Client: The target is a polymerase nucleotidyl transferase domain-containing protein from the Bacteroidota/Chlorobiota group. What chemical problem does its surface pose for a nanobody?

Consultant: It mixes charged side chains, greasy patches and exposed backbone. A binder has to cover the greasy parts while finding partners for the polar groups it takes out of water. All structures and binding effects here are computed, not measured.

Client: The target sequence is: MKNTLGKIIDYAARIADPEEIILFGSMSTGKANLFSDVDLLIVSDNPAIKKDVAARIRSFSRELSLKSDVLIYSRLEIESETQKPNSFIVAIIKSGKIVYKGY

The starting nanobody is: QVQLVESGGGSVQAGGSLRLSCAASGSISSINSIGWYRQAPGKQRELVAAITISGRINYADFVKGRFTISRDNAKNTVYLQMNSLKPEDTAVYYCKARANVYGPVVELKDYWGQGTQVTVSS

Modelled complex:
């Protein structure tokens, strides 16, 4: 549901304070169904962010009856991925939908 | 579907102060960030200050502590307090919001106000 997805994106943006959030998977293409996951790539340069943020987003999604897959990468980590021939992360950036961009 | 209305512009002597207001309405719960840009005649529009949904603030380098952005969530209003104004601050100041639009797919869109003139005389 559109309202549920928006709540998850807003929650992720508030607690992660990221540079960007990229939606990928079936919800990014309009092919979602009742069992579709919310798949998020969070781009954040904050080195302290990783410990519990992904788990908190997954728990919040579950409270709204959606399962989420949450990946967190820094810009430096993304740059490292561009050196690899078949990076999953690079594919997400190329084909995913930017759903949050701070400024 | 976000509407932005600026106010608070005007004329002031160098060294003076002005406070700009930007009242947001419509789909305000979808706003990712809101802030101020300015454009002087013959120049490109440039960022002045912005605040995100998480509360992170970004100021342009030329602000140098003279301006403060703030948000009143109860009034859905963002302010720009401008102190120690200089003639080079003369410009049209625009409020901008970046927000999600929930259609078949999610999209980000930018919304602009009509602008408010600030004139600083020496």
């Amino acid at each position: 549901m559109k309202n549920t997805l928006g709540k998850i994106i807003d929650y992720a943006a508030r607690i992660a304070d990221p540079e960007e959030i990229i939606l990928f998977g079936s919800m990014s293409t309009g092919k979602a169904n009742l069992f579709s996951d919310v798949d998020l790539l969070i781009v954040s340069d904050n080195p302290a962010i990783k410990k519990d943020v992904a788990a908190r987003i997954r728990s919040f999604s579950r409270e709204l009856s959606l399962k989420s897959d949450v990946l967190i990468y820094s810009r430096l980590e993304i740059e490292s991925e561009t050196q690899k021939p078949n990076s999953f992360i690079v594919a997400i950036i190329k084909s995913g939908k930017i759903v949050y961009k701070g400024y | 579907q976000v509407q932005l209305v600026e106010s608070g512009g005007g004329s002031v002597q160098a060294g003076g102060s002005l406070r700009l207001s930007c009242a947001a309405s419509g789909s305000i719960s979808s706003i990712n960030s809101i802030g101020w840009y300015r454009q002087a005649p013959g120049k490109q529009r440039e960022l002045v200050a912005a605040i995100t949904i998480s509360g992170r603030i970004n100021y342009a380098d030329f602000v140098k502590g003279r301006f403060t952005i703030s948000r009143d969530n109860a009034k859905n209003t963002v302010y720009l307090q401008m102190n120690s104004l200089k003639p080079e601050d003369t410009a049209v100041y625009y409020c901008k919001a970046r927000a999600n639009v929930y259609g078949p797919v999610v999209e980000l869109k930018d919304y602009w106000g009509q602008g408010t003139q600030v004139t600083v005389s020496s």

Numbering runs sequentially along each chain, with no antibody scheme. Each variant is compared with the template, meaning the best design so far. Would you expect I53T with L108V to help the binder engage the target?

Consultant: No, the pair is predicted to hinder engagement severely. The binder's I53, in CDR2, rests against target D10, R14 and Y100, while its L108, in CDR3, grazes the target strand from I98 to K101. The variant has no reliable pose, and the blame cannot be divided between the edits.

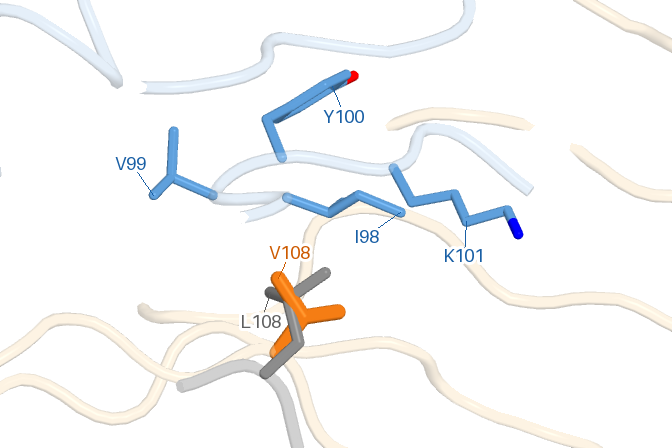
L108V beside target I98, V99, Y100 and K101, with the old side chain gray, the new one orange and the target's residues blue. Only one of the repeated predictions is pictured each time, with dashes for its possible hydrogen bonds; the text follows the consensus of the predictions, so the two can differ.

Client: How should R56I rank against the template?

Consultant: Far below it, by prediction. This CDR2 arginine forms salt bridges with target D17 and E19, hydrogen-bonds to the backbone of P18 and lies against Y103. Isoleucine offers neither charge nor a side-chain hydrogen bond, which probably explains why no convincing complex emerges.

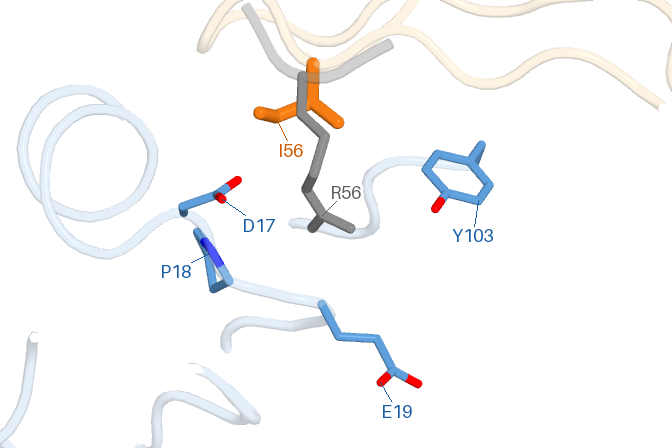
R56I with target D17, P18, E19 and Y103.

Client: How does I53G with A99D fare?

Consultant: Much worse in the model. Glycine removes the side chain that covers target D10, R14 and Y100. Aspartate adds a charge in CDR3, where the binder's A99 has no consistent target contact. Either could be why the pose becomes uncertain.

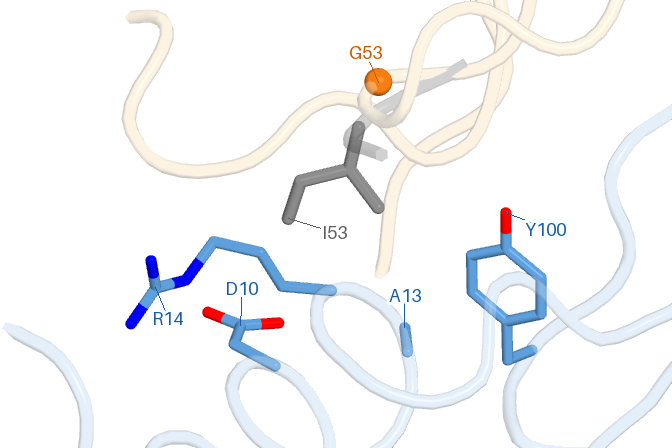
I53G with target D10, A13, R14 and Y100.

Client: Is Y102F likely to make the binder stickier?

Consultant: Yes, it is predicted to be stickier, and it becomes the template. The CDR3 tyrosine lies against target K2 and G6. Phenylalanine keeps those contacts, reaches L5 and gains a backbone hydrogen bond to K2, while the binder's N100 settles against target V99. Without its hydroxyl, the ring may sit more comfortably on the helix in this setting.

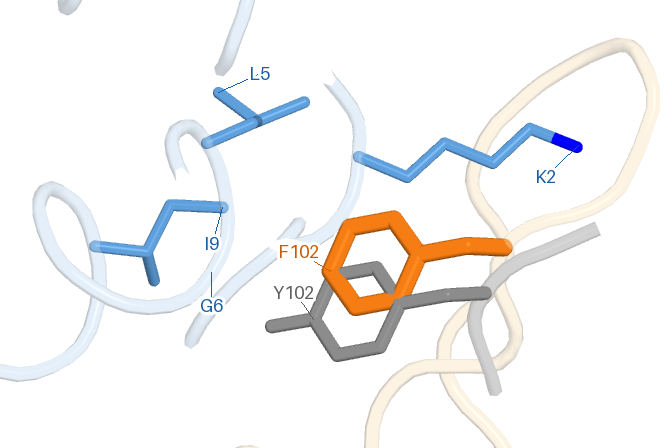
Y102F with target K2, L5, G6 and I9.

Client: Is binding lost with L108A?

Consultant: Yes, predicted binding declines sharply. In this template the leucine presses on target V99 and Y100. Alanine is probably too short to cover that part of the strand, and the model finds no dependable placement for the binder.

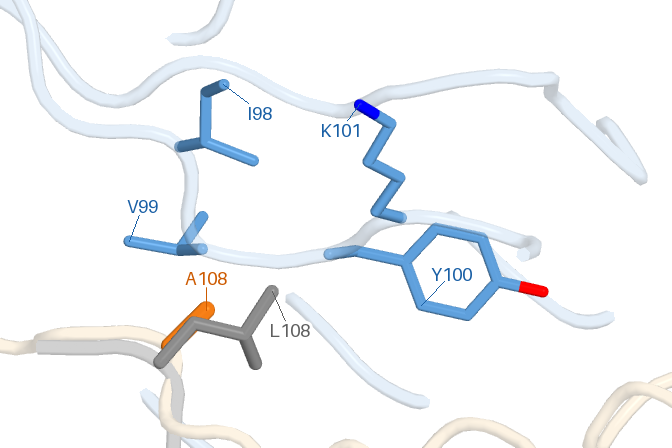
L108A with target I98, V99, Y100 and K101.

Client: What would you expect N58P with N100S to do to binding strength?

Consultant: Probably weaken it greatly. In CDR2, proline keeps the contact that N58 makes with target Y103. In CDR3, N100 packs against target V99 and hydrogen-bonds to its backbone, whereas serine hardly reaches it. The binder's N32 and R56 also lose hydrogen bonds to the target backbone. The shorter serine is a plausible cause, but proline could equally distort the binder.

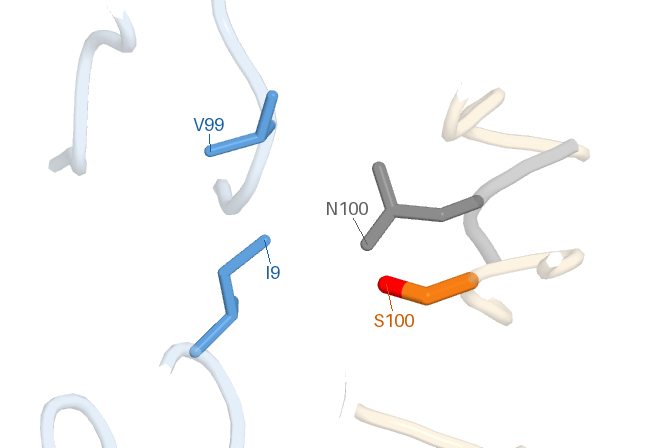
N100S with target I9 and V99.

Client: Should R56D with L108F help engagement?

Consultant: No, the model has it suffering badly, with no trustworthy pose. Aspartate replaces the binder's salt bridges to target D17 and E19 with a charge that should repel them. Phenylalanine puts a rigid ring where leucine meets target V99 and Y100. This variant cannot separate the two effects.

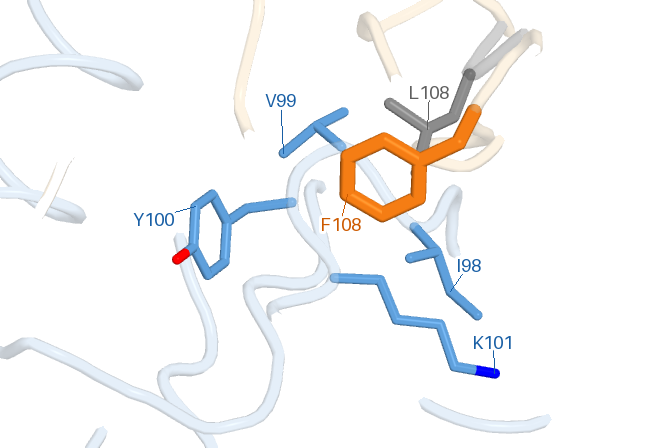
L108F, laid onto the earlier design's pose, with target I98, V99, Y100 and K101.

Client: Where does L108V rank on its own?

Consultant: Far below the template in predicted binding. Valine still touches target V99 and Y100 and adds I98, so its own contacts don't explain the drop. Elsewhere, the binder's N100 loses its packing on target V99, and its F102 loses target L5. The shorter, branched side chain may shift how CDR3 sits.

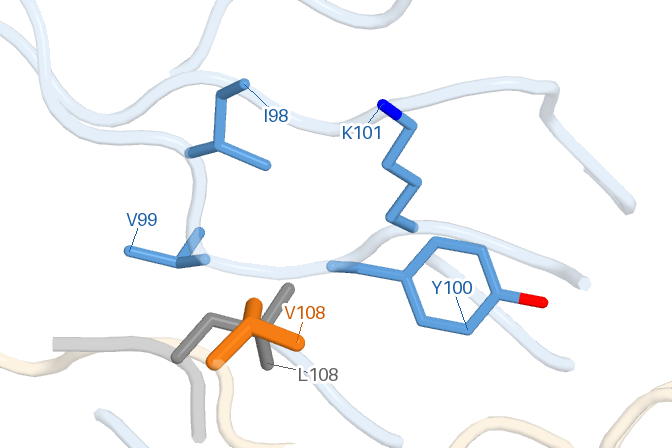
L108V with target I98, V99, Y100 and K101.

Client: How does V105Q compare?

Consultant: It fares about equally in the prediction, so the template stays. The CDR3 valine leans on target T29 and K97. Glutamine still packs against T29 and hydrogen-bonds to its backbone and to K97. Those bonds may only repay the cost of taking polar groups out of water.

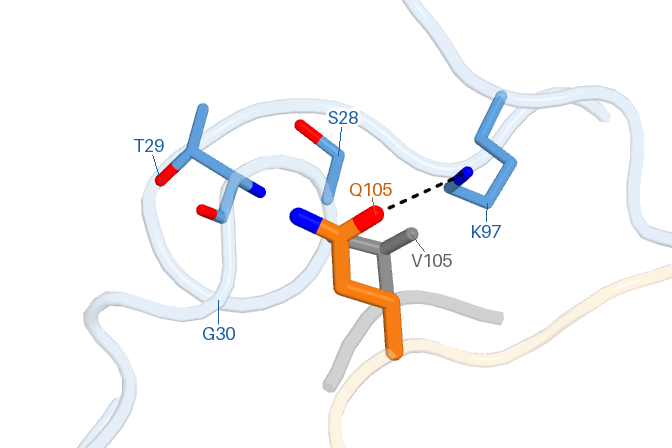
V105Q with target S28, T29, G30 and K97.

Client: Is S30G likely to make it stickier?

Consultant: No, predicted binding is essentially unchanged, and the edit is not kept. This CDR1 position only brushes target D10 as either serine or glycine, so there seems little to lose. The binder's N100 stops packing on target V99, at no evident cost.

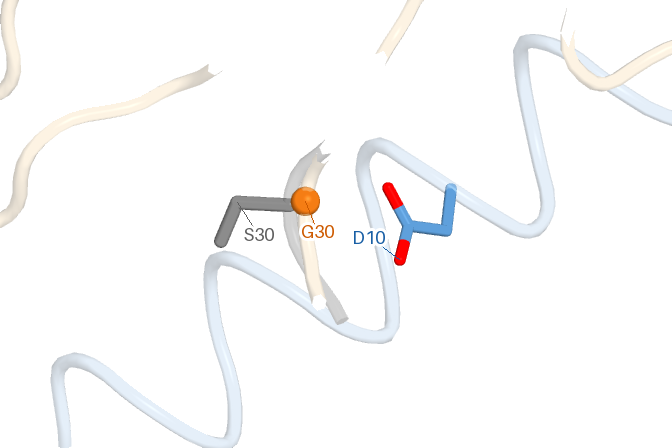
S30G with target D10.

Client: Does L108F alone cost any binding?

Consultant: Yes, a great deal by prediction. Leucine's contacts with target V99 and Y100 give way to an unresolved pose, even with the binder's R56 intact. Phenylalanine is hydrophobic too, so the trouble is probably its size or flat shape.

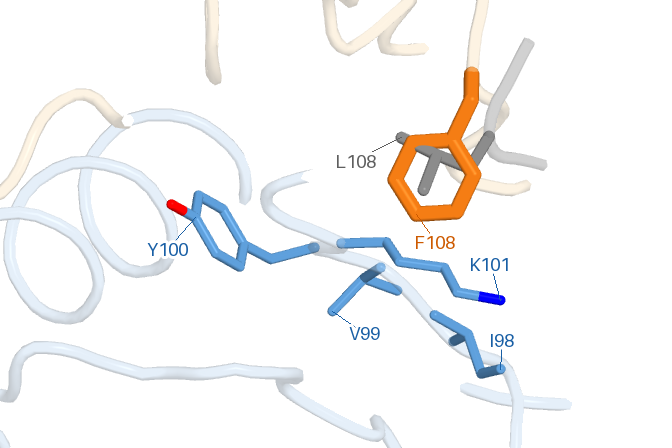
L108F with target I98, V99, Y100 and K101.

Client: What should P104G do to binding strength?

Consultant: Probably nothing, and the template stands. The CDR3 proline skims target G30, and glycine skims both G30 and K2. The position sits at the fringe of the interface, and the loop apparently manages without proline's stiffness.

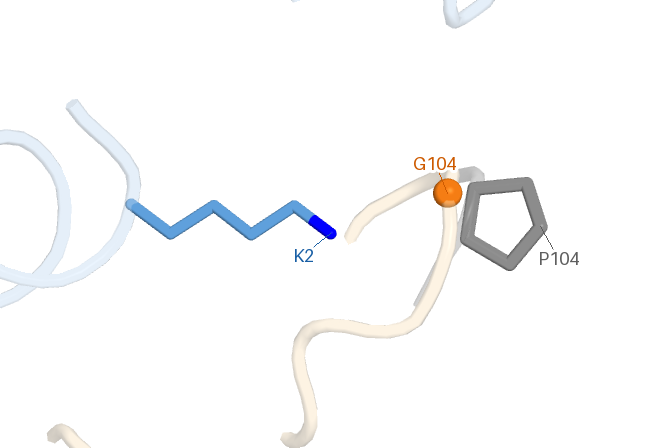
P104G with target K2.

Client: Would you expect R98E to help the binder engage?

Consultant: Yes, it should help, and this variant is the new template. The CDR3 arginine makes only glancing contact with target K101 and G102. Glutamate packs against K101 and hydrogen-bonds to its backbone. Swapping a positive charge for a negative one beside a lysine plausibly helps, though no salt bridge appears.

The binder's S33 and A50 also gain contact with target Y103, and its T52 hydrogen-bonds to target Y100, while its N32 gives up a bond to the K101 backbone.

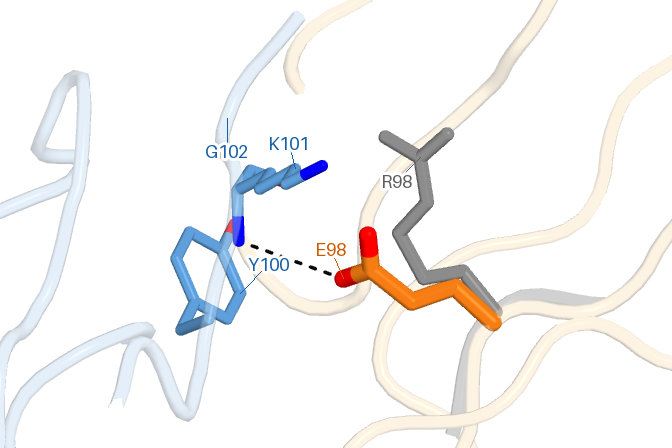
R98E with target Y100, K101 and G102.

Client: How should F102W be ranked?

Consultant: Below the template, as modelled. The binder's phenylalanine now covers target N3, L5, G6 and I9. Tryptophan keeps L5, G6 and I9 but loses N3, and the binder's N100 slips off target V99. The larger ring may fit this patch less neatly.

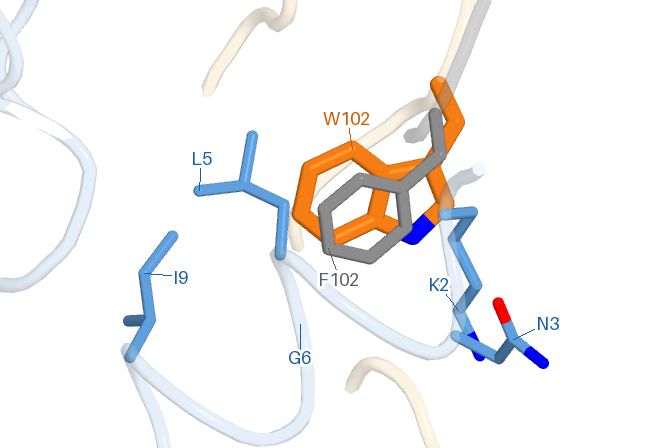
F102W with target K2, N3, L5, G6 and I9.

Client: How does L108Q fare?

Consultant: It is predicted to fare far worse. Leucine here packs against target I98, V99 and K101, and glutamine trades all of that for a hydrogen bond to the I98 backbone. The binder's E98 loses its hold on target K101, while its S29 picks up target N3, G6 and K7, suggesting that the binder shifts. A polar tip seems a poor substitute for leucine's hydrocarbon.

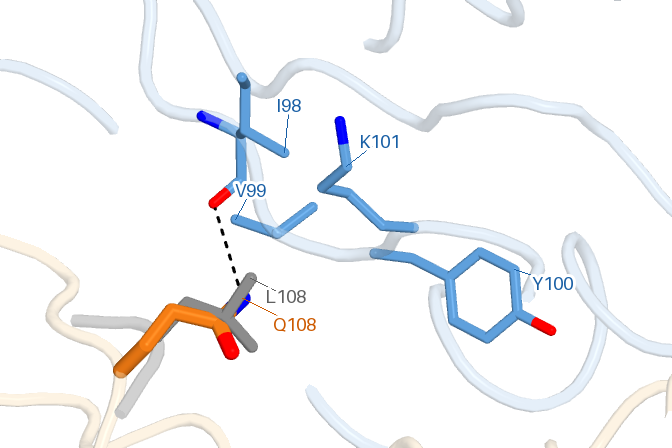
L108Q with target I98, V99, Y100 and K101.

Client: Is L108G likely to be stickier?

Consultant: No, likely far less sticky in the model. Glycine leaves no side chain to meet target I98, V99 and K101, and it may loosen CDR3 as well. No credible pose remains.

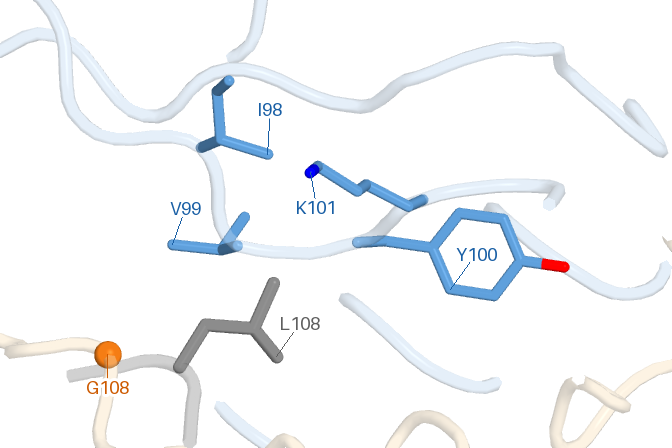
L108G with target I98, V99, Y100 and K101.

Client: Is binding lost with I31F and F102Y together?

Consultant: No, predicted binding improves, and both edits enter the template. Position 31, in CDR1, has no lasting target contact before or after. The restored tyrosine covers the same target residues as phenylalanine: N3, L5, G6 and I9. Elsewhere, the binder's E107 gains a salt bridge with target K97, its T52 trades target Y100 and G102 for Y103, and its I53 loses a backbone hydrogen bond to target R14.

Contacts at the edited positions don't explain the gain, and neither edit can take the credit alone. Since phenylalanine beat tyrosine earlier, either the preference depends on context or I31F outweighs it.

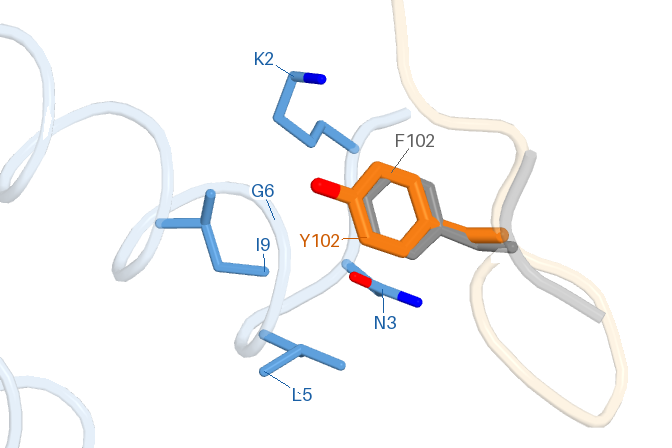
F102Y with target K2, N3, L5, G6 and I9.

Client: What would E98D with Y102L do to binding strength?

Consultant: Probably weaken it drastically. The shorter aspartate loses glutamate's grip on target K101 and only grazes Y103. Leucine leaves the tyrosine's patch on the target helix and touches just K2. The binder's E107 also loses its salt bridge, and its V106 and L108 lose contacts along the target strand. Either edit could be responsible.

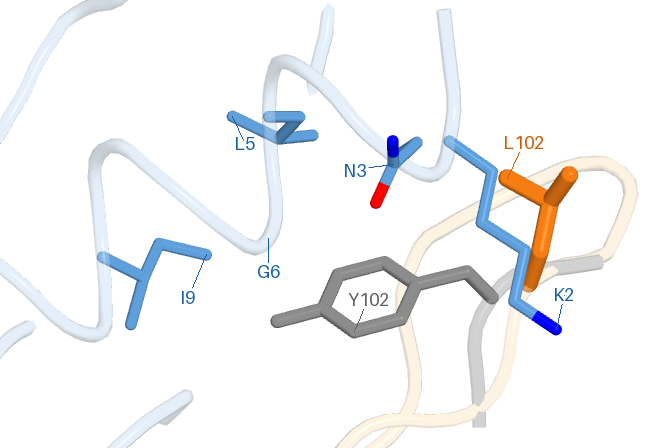
Y102L with target K2, N3, L5, G6 and I9.

Client: Would Y102P help engagement?

Consultant: No, it should hinder it severely. Proline meets only target K2, abandoning N3, L5, G6 and I9, and the binder's E98 no longer packs against target K101. New hydrogen bonds from the binder's S30 to target D10 and its R56 to the target's P18 backbone do not make up for that. Losing the aromatic face probably matters, as may proline's constraint on the loop.

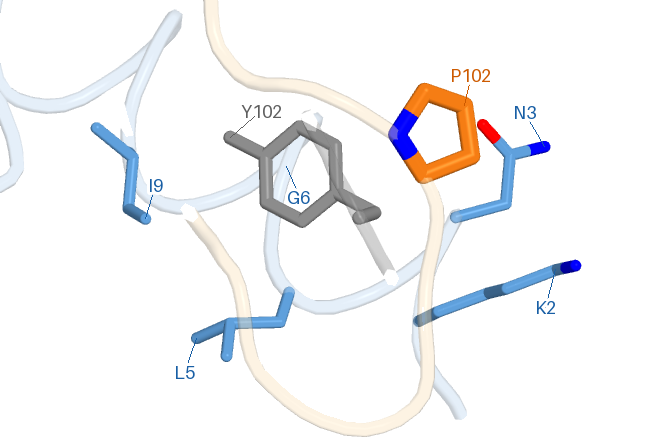
Y102P with target K2, N3, L5, G6 and I9.

Client: Which design is best overall?

Consultant: The one carrying I31F and R98E, with position 102 back at its original tyrosine. It is predicted to bind far better than the starting nanobody, and its modelled interface is a confident one.

Its sequence is: QVQLVESGGGSVQAGGSLRLSCAASGSISSFNSIGWYRQAPGKQRELVAAITISGRINYADFVKGRFTISRDNAKNTVYLQMNSLKPEDTAVYYCKAEANVYGPVVELKDYWGQGTQVTVSS

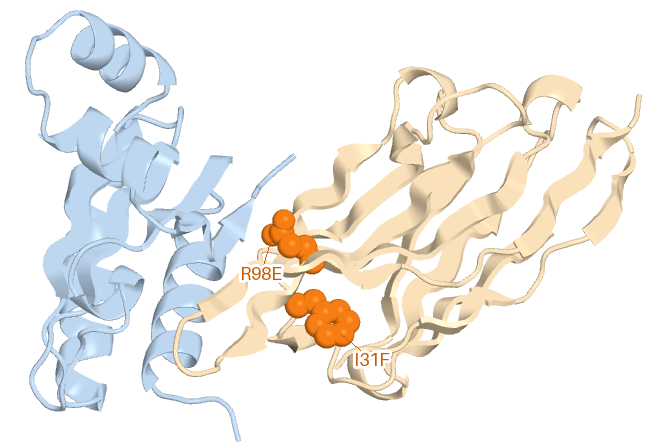
The whole final complex, with the target pale blue, the binder pale orange and the side chains that differ from the start as orange spheres.

Client: So what does this target want from a binder?

Consultant: The predictions favor leucine at binder position 108, against the target strand around I98, V99 and K101. Smaller, aromatic and polar replacements all fare far worse. At binder position 102, they favor phenylalanine or tyrosine over target L5, G6 and I9, with tryptophan a poorer choice and proline much poorer.

Charge should complement the target: arginine at binder position 56 facing target D17, and glutamate rather than arginine at 98 beside target K101. The final model also pairs the binder's E107 with target K97 and surrounds target Y103 with the binder's S33, L47, A50, T52 and N58.

The binder's I53, on the target helix, and N100, on the target's V99 backbone, look worth keeping, though neither is changed in isolation. Binder positions 30, 104 and 105 tolerate the substitutions tried. The predictions argue against stripping the charge from 56, reshaping 108 or giving up the aromatic ring at 102.